The surface that this minibinder covers is a largely nonpolar stretch of a DUF4336 domain-containing protein from Alphaproteobacteria. It is built around a helical segment rich in leucine and proline and edged with arginines, with a tyrosine on a neighbouring helix. Nothing here is measured in the laboratory: structures and outcomes alike are computational predictions.

Target sequence: MRKSRLRLDHDLAGAAPEPWAGEIEQRVVPGAGGFREVAFFHQPSRSLLLTDLVQNLEPGKLPPLVRPLARLAGVTAPEGGTPAYLRALLRLRRRDAAEAARQMLAWQPERVIFAHGAWFELDGTAALRRALSWLLR

Starting binder, 73 residues: MSLFKKAFFDDENFDKRLKDFSKFMKDPPNEAGKEFKENFGDIDPNSPNYKEELKKRFEEGFELMEEFLKKQQ

Structure prediction before any mutation:
Amino acid sequence: MRKSRLRLDHDLAGAAPEPWAGEIEQRVVPGAGGFREVAFFHQPSRSLLLTDLVQNLEPGKLPPLVRPLARLAGVTAPEGGTPAYLRALLRLRRRDAAEAARQMLAWQPERVIFAHGAWFELDGTAALRRALSWLLR
Amino acid sequence: MSLFKKAFFDDENFDKRLKDFSKFMKDPPNEAGKEFKENFGDIDPNSPNYKEELKKRFEEGFELMEEFLKKQQ
Repeated sequence: MRKSRLRLDHDLAGAAPEPWAGEIEQRVVPGAGGFREVAFFHQPSRSLLLTDLVQNLEPGKLPPLVRPLARLAGVTAPEGGTPAYLRALLRLRRRDAAEAARQMLAWQPERVIFAHGAWFELDGTAALRRALSWLLR
Repeated sequence: MSLFKKAFFDDENFDKRLKDFSKFMKDPPNEAGKEFKENFGDIDPNSPNYKEELKKRFEEGFELMEEFLKKQQ
């Protein structure tokens, strides 16, 4: 039975489970302070699954006091981005984090799904490149 | 979680951000500036506790953001 949500196991670093090999790709995005995020790419749907690396909060859905702070954190729609505190952690591992970002772009995702805010439903590769431009420079 | 607060309230970084914020509030360039004025403009810049009041408001805002994000999970 196919899992509709693409099951994410914390102990599966580096490789997809054997029964789904070739359908799901994985890449660890490392940072300092023990930060790591496992990105999953589902090949048939061309969907990239992230958790906290990219957020895209719609200002109109935010409480008023939160809106200016979300903008300062760099995570507001339509461009989205990586929260400022996480950018600092990723910069301490910049070479490895940037390599992971390039891999995610090389997968050419059509859509990008993440935990917070509006997903990139169309043109996912271009949107992801914009959201992670701070890392790729 | 509380990493937003740690990143913003490091003593050295907070003073620099407070200076930038003050300049931004005097000459807001866009919709973001209006939002800052609406949410922070009631704090009296002549108050002897101005910095402390701003810091408290930022803390309240980041706590609310963390709560909001938890609800979306």

In the starting model, the binder's first helix meets target Y85, and its third lies across target P64, L65, P68, R71 and L72. The fourth covers target L65, V66 and L69 and extends toward target H116. Each step mutates the binder and is compared with the parent, the best design so far.

The first step, E60Q/L64M/L69W, underperforms the parent in silico. All three sites lie on the fourth helix, where binder E60 and L64 only graze target L65 and V66, while binder L69 rests on target L57 and H116. The variant has no reliable pose. Tryptophan may be too bulky for the leucine's place, but its effect cannot be separated from the others.

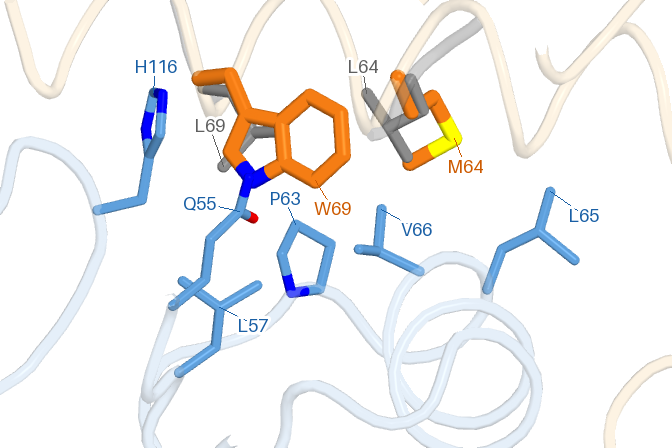
Binder L69W and L64M near target L57, L65, V66 and H116, with old side chains in gray, new ones in orange and target residues in blue. Only one of the repeated predictions is pictured each time, with dashes for its possible hydrogen bonds; the text goes by what most predictions agree on, which may be fewer bonds.

A32E, on the third helix, also underperforms in silico. The alanine lies at the edge of target R71, so a glutamate might be expected to form a salt bridge, yet no dependable complex emerges. The site may lack room for a longer, charged side chain.

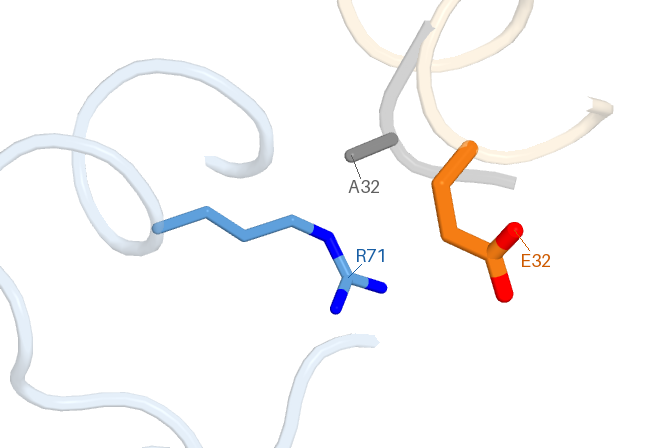
Binder A32E beside target R71, with the variant laid onto the parent's pose.

With A7Y, the design performs about level with the parent in silico. The first-helix alanine touches only target Y85, whereas the tyrosine reaches A84 and A88 as well. The wider coverage brings no clear predicted benefit, and the mutation is not kept.

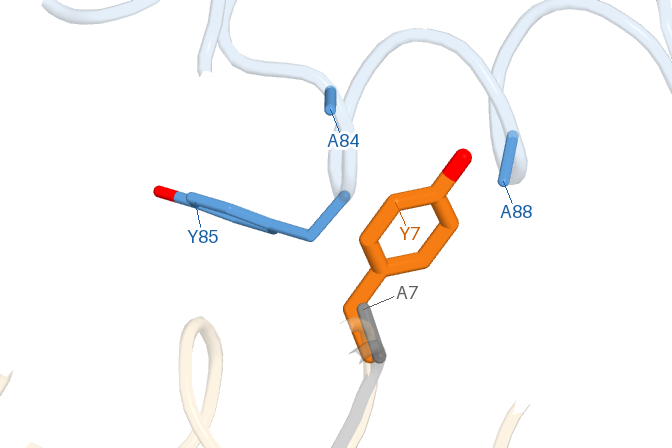
Binder A7Y with target A84, Y85 and A88.

F36L/L69K/Q72H yields a design that underperforms in silico. In the parent, binder F36 covers target P68 and L72, binder L69 meets target L57 and H116, and binder Q72 brushes the area around H116. No convincing pose remains. Shrinking one nonpolar contact and putting a charge into another could each contribute.

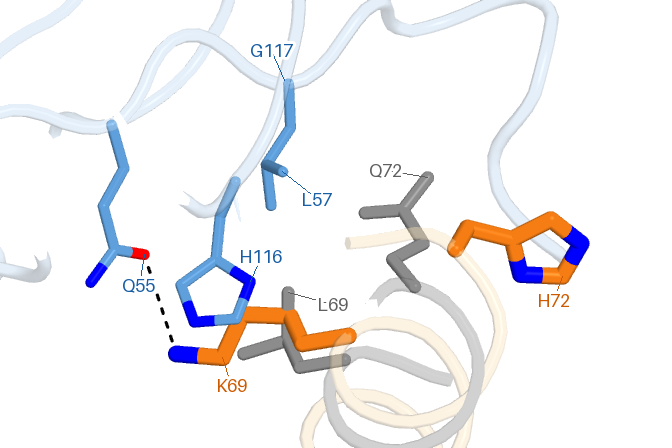
Binder L69K and Q72H near target Q55, L57, H116 and G117.

In silico, F4L/E35R/F58H underperforms the parent. Binder F4 had lain against target A73, P83 and Y85, binder F58 against target L69, and binder E35 had formed a salt bridge with target R71. The variant cannot be placed with confidence. Arginine facing arginine should repel, although the two lost phenylalanines may matter as much.

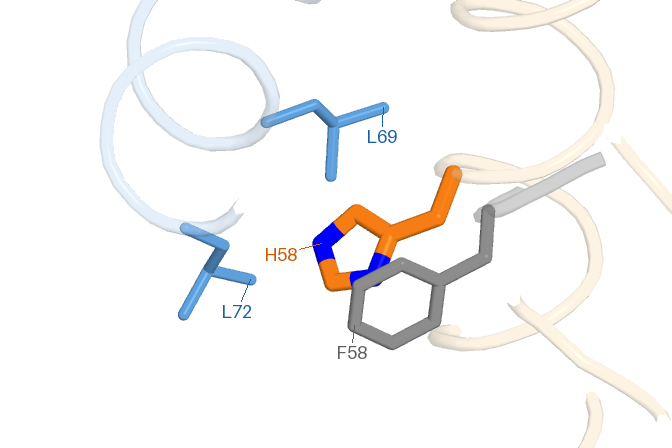
Binder F58H near target L69 and L72, with the variant laid onto the parent's pose.

G61A outperforms the parent in silico. The fourth-helix glycine makes only glancing contact with target L65, V66 and L69, while the alanine's methyl group settles against both leucines. Elsewhere, binder F40 gains target P68, and the first helix loses some contact with target P83 and Y85. The methyl probably fills a small hollow, and alanine also favors a helix more than glycine does. This design becomes the parent.

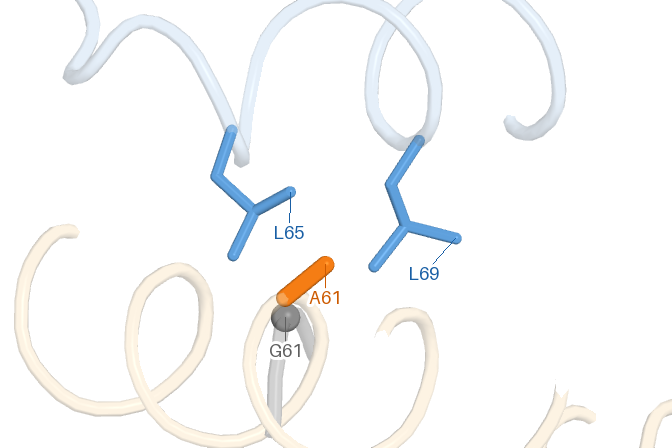
Binder G61A with target L65 and L69.

F58Y underperforms this new parent by a wide margin in silico. Binder F58, on the fourth helix, now only skims target L72, yet one added hydroxyl leaves no reliable pose. So light a contact does not explain the result, though the ring may occupy a nonpolar space that supports the binder's own fold.

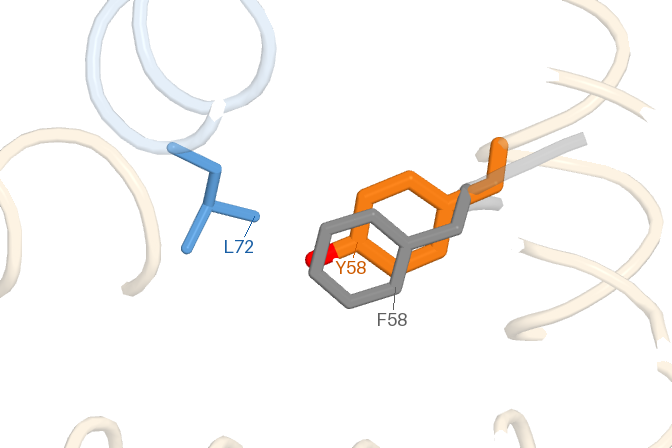
Binder F58Y beside target L72.

The isomeric exchange L69I heavily underperforms in silico. The binder's leucine had rested on target L57 and H116, and with isoleucine the placement becomes uncertain. Branching next to the backbone changes the shape and suits a helix less well. Together with the tryptophan and lysine variants, this suggests a preference for leucine's shape, though only isoleucine is tested alone.

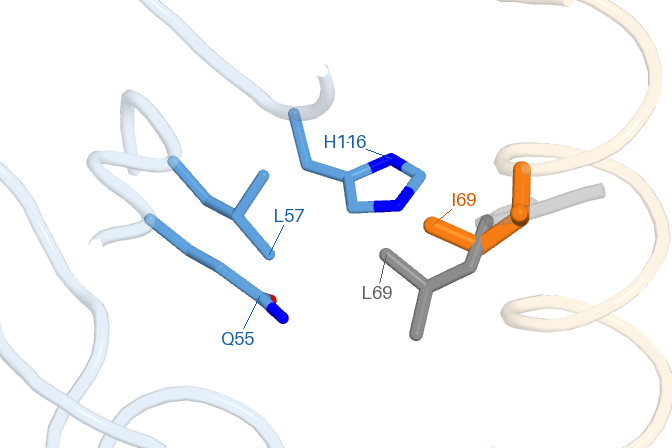
Binder L69I near target Q55, L57 and H116.

For N39F, the result is severe underperformance in silico. This third-helix asparagine lies against target P64 and L65 and hydrogen-bonds to their backbone. Phenylalanine cannot make those bonds, and no trustworthy pose is found. Even a greasy surface has exposed backbone groups, and these appear to need a polar partner.

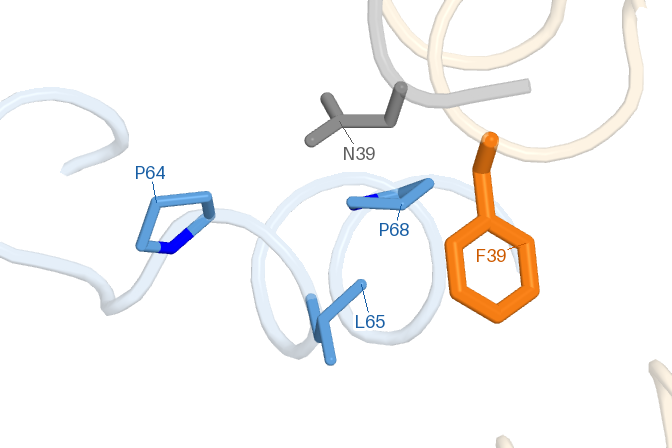
Binder N39F near target P64, L65 and P68.

F58L likewise falls far short, underperforming the parent in silico. The slight contact with target L72 gives way to an unresolved pose, although the side chain stays nonpolar. Since histidine, tyrosine and leucine all appear in poorer designs, the site plausibly needs both the size and the nonpolar character of phenylalanine.

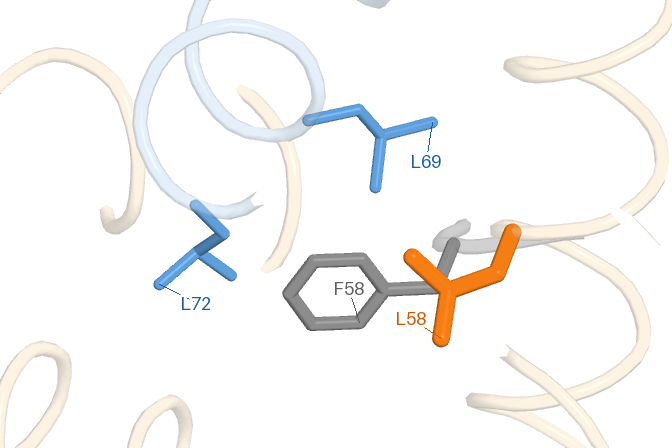
Binder F58L near target L69 and L72.

A61V strongly underperforms in silico. Where binder A61 fits against target L65 and L69, valine adds two methyl groups, and the complex is no longer predicted with confidence. The series of glycine, alanine and valine suggests a hollow with room for a single methyl.

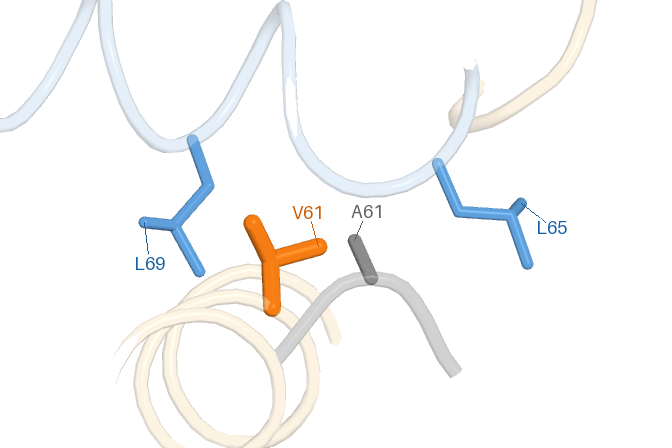
Binder A61V with target L65 and L69.

The combination A7Y/E35D/F68W outperforms the parent by a large margin in silico. Binder A7 had no steady target contact, and the tyrosine now spans target A84, Y85 and A88. Binder E35 had paired with target R71 alone, whereas the shorter aspartate forms salt bridges with both R67 and R71. On the fourth helix, tryptophan keeps the phenylalanine's contact with target L62 and P63 and adds a hydrogen bond to the backbone of target K61, which its ring NH makes possible.

Nearby, binder L3, F8 and F36 gain target Y85, L69 and R71, respectively. Binder M65 loses target A70, and binder L69 leaves target L57 and H116, so that outlying contact seems dispensable. No single mutation can take the credit, and A7Y alone made little difference on the earlier parent. All three are carried forward.

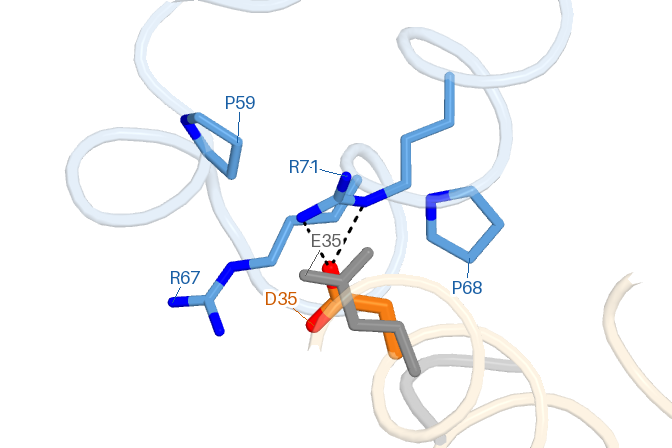
Binder E35D with target P59, R67, P68 and R71.

Against this parent, E31P underperforms markedly in silico. Both glutamate and proline are only marginally in touch with target R71. Binder D35 gains contact with target P68 and R71, and binder L69 regains target H116, but D35 loses its salt bridge to R67, while binder F4 and F36 lose target L69 and R71. Proline may distort the third helix, and the lost negative charge beside the arginines could add to the cost.

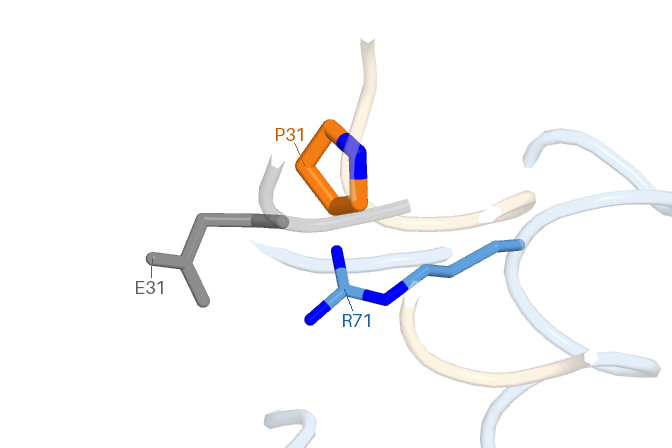
Binder E31P beside target R71, with the old binder laid onto the new pose.

L3M/E31L/F36L also greatly underperforms in silico. The parent sets binder L3 on target Y85, E31 just within reach of target R71, and F36 across target P68, R71 and L72. The variant has no credible pose. F36L and the removal of E31's charge have each appeared in a poorer design before, but neither is isolated here.

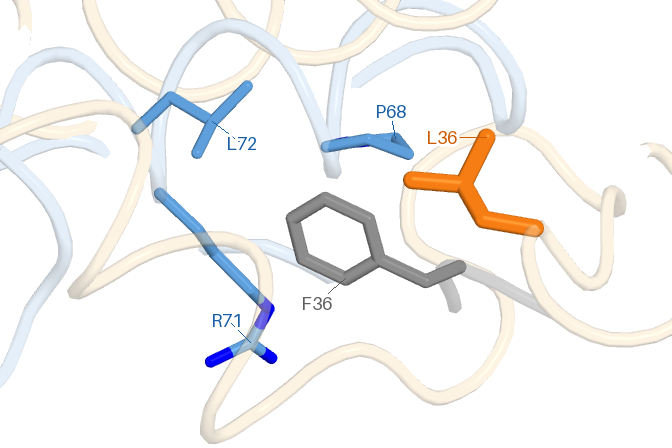
Binder F36L near target P68, R71 and L72, with the variant laid onto the parent's pose.

In silico, F40Y underperforms by a long way. The tyrosine keeps this third-helix site's contacts with target L65 and P68 and adds a hydrogen bond to the backbone of L65. Binder W68 gains packing against target K61, while binder F36 loses target R71. These changes do not readily explain so large a drop. Burying a polar group here may cost more than the new bond returns.

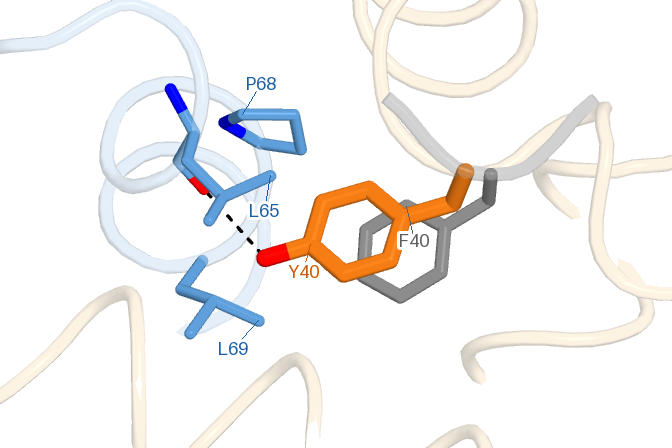
Binder F40Y with target L65, P68 and L69.

R17H, on the second helix, outperforms the parent in silico and replaces it. The arginine scarcely reaches target L72, and the histidine is similarly distant from L72 and A84. The contacts leave the gain unexplained, though removing a positive charge near an arginine-bearing surface may help.

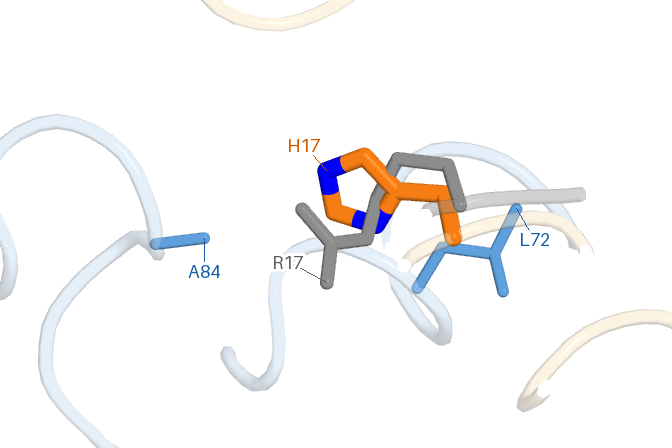
Binder R17H near target L72 and A84.

With F24V, the design substantially underperforms in silico. Binder F24 reaches from the second helix to target L72, whereas valine makes no lasting target contact. The shorter side chain probably leaves that leucine less well covered.

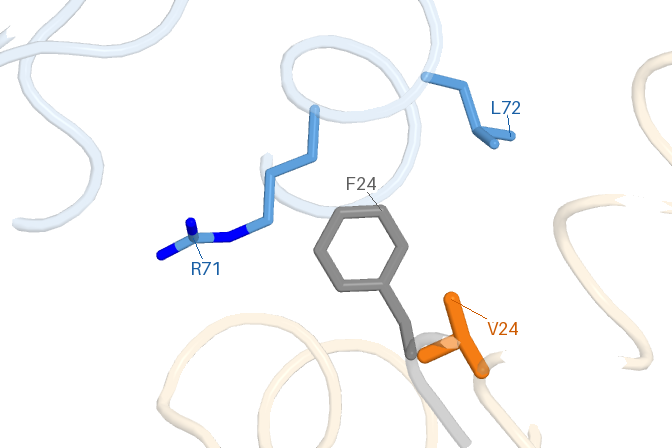
Binder F24V near target R71 and L72.

F4L/F40K/F62L underperforms the parent drastically in silico. Binder F4 had covered target L69, A73 and Y85, binder F40 target L65 and P68, and binder F62 target L69. With three rings removed and a charge introduced beside nonpolar residues, no dependable pose remains, and the loss cannot be assigned to one site.

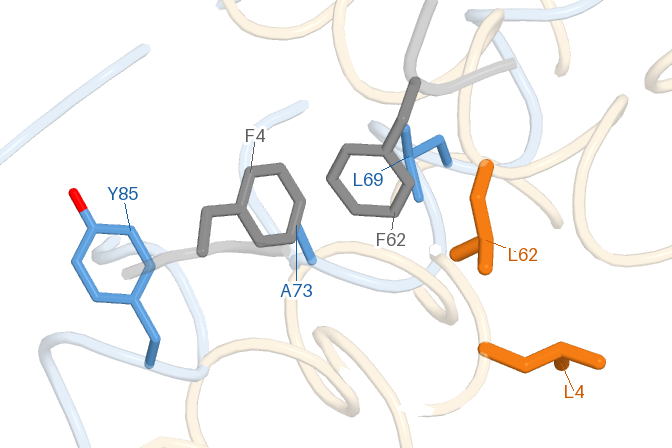
Binder F4L and F62L near target L69, A73 and Y85, with the variant laid onto the parent's pose.

The best design overall carries A7Y/R17H/E35D/G61A/F68W. It far outperforms the starting binder in silico, and its interface is predicted with confidence.

Final binder: MSLFKKYFFDDENFDKHLKDFSKFMKDPPNEAGKDFKENFGDIDPNSPNYKEELKKRFEEAFELMEEWLKKQQ

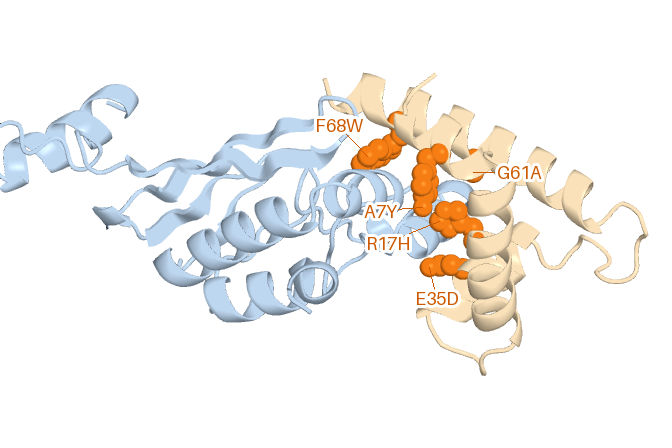
The whole final complex, with the target in pale blue, the binder in pale orange and the side chains that differ from the start as orange spheres.

The predictions favor a binder that encloses target L65, P68, L69 and L72 in closely fitted nonpolar side chains. Phenylalanine is preferred at binder positions 24, 40 and 58, with less direct evidence at 4, 36 and 62. Position 61 favors alanine, and position 69 leucine. Polar groups belong where they have well-placed partners: binder N39 at the backbone of target P64, and an acid at position 35 facing target R67 and R71. Binder Y7 over target Y85 and W68 over target L62 and P63 complete the edges, although their benefit is seen only together with D35. Histidine is favored over arginine at binder position 17.

The changes to avoid are shrinking the central aromatic rings, adding hydroxyls at binder 40 or 58, branching next to the backbone at 61 or 69, and placing proline at 31, glutamate at 32 or phenylalanine at 39. On this surface, an extra contact or hydrogen bond does not by itself improve predicted binding.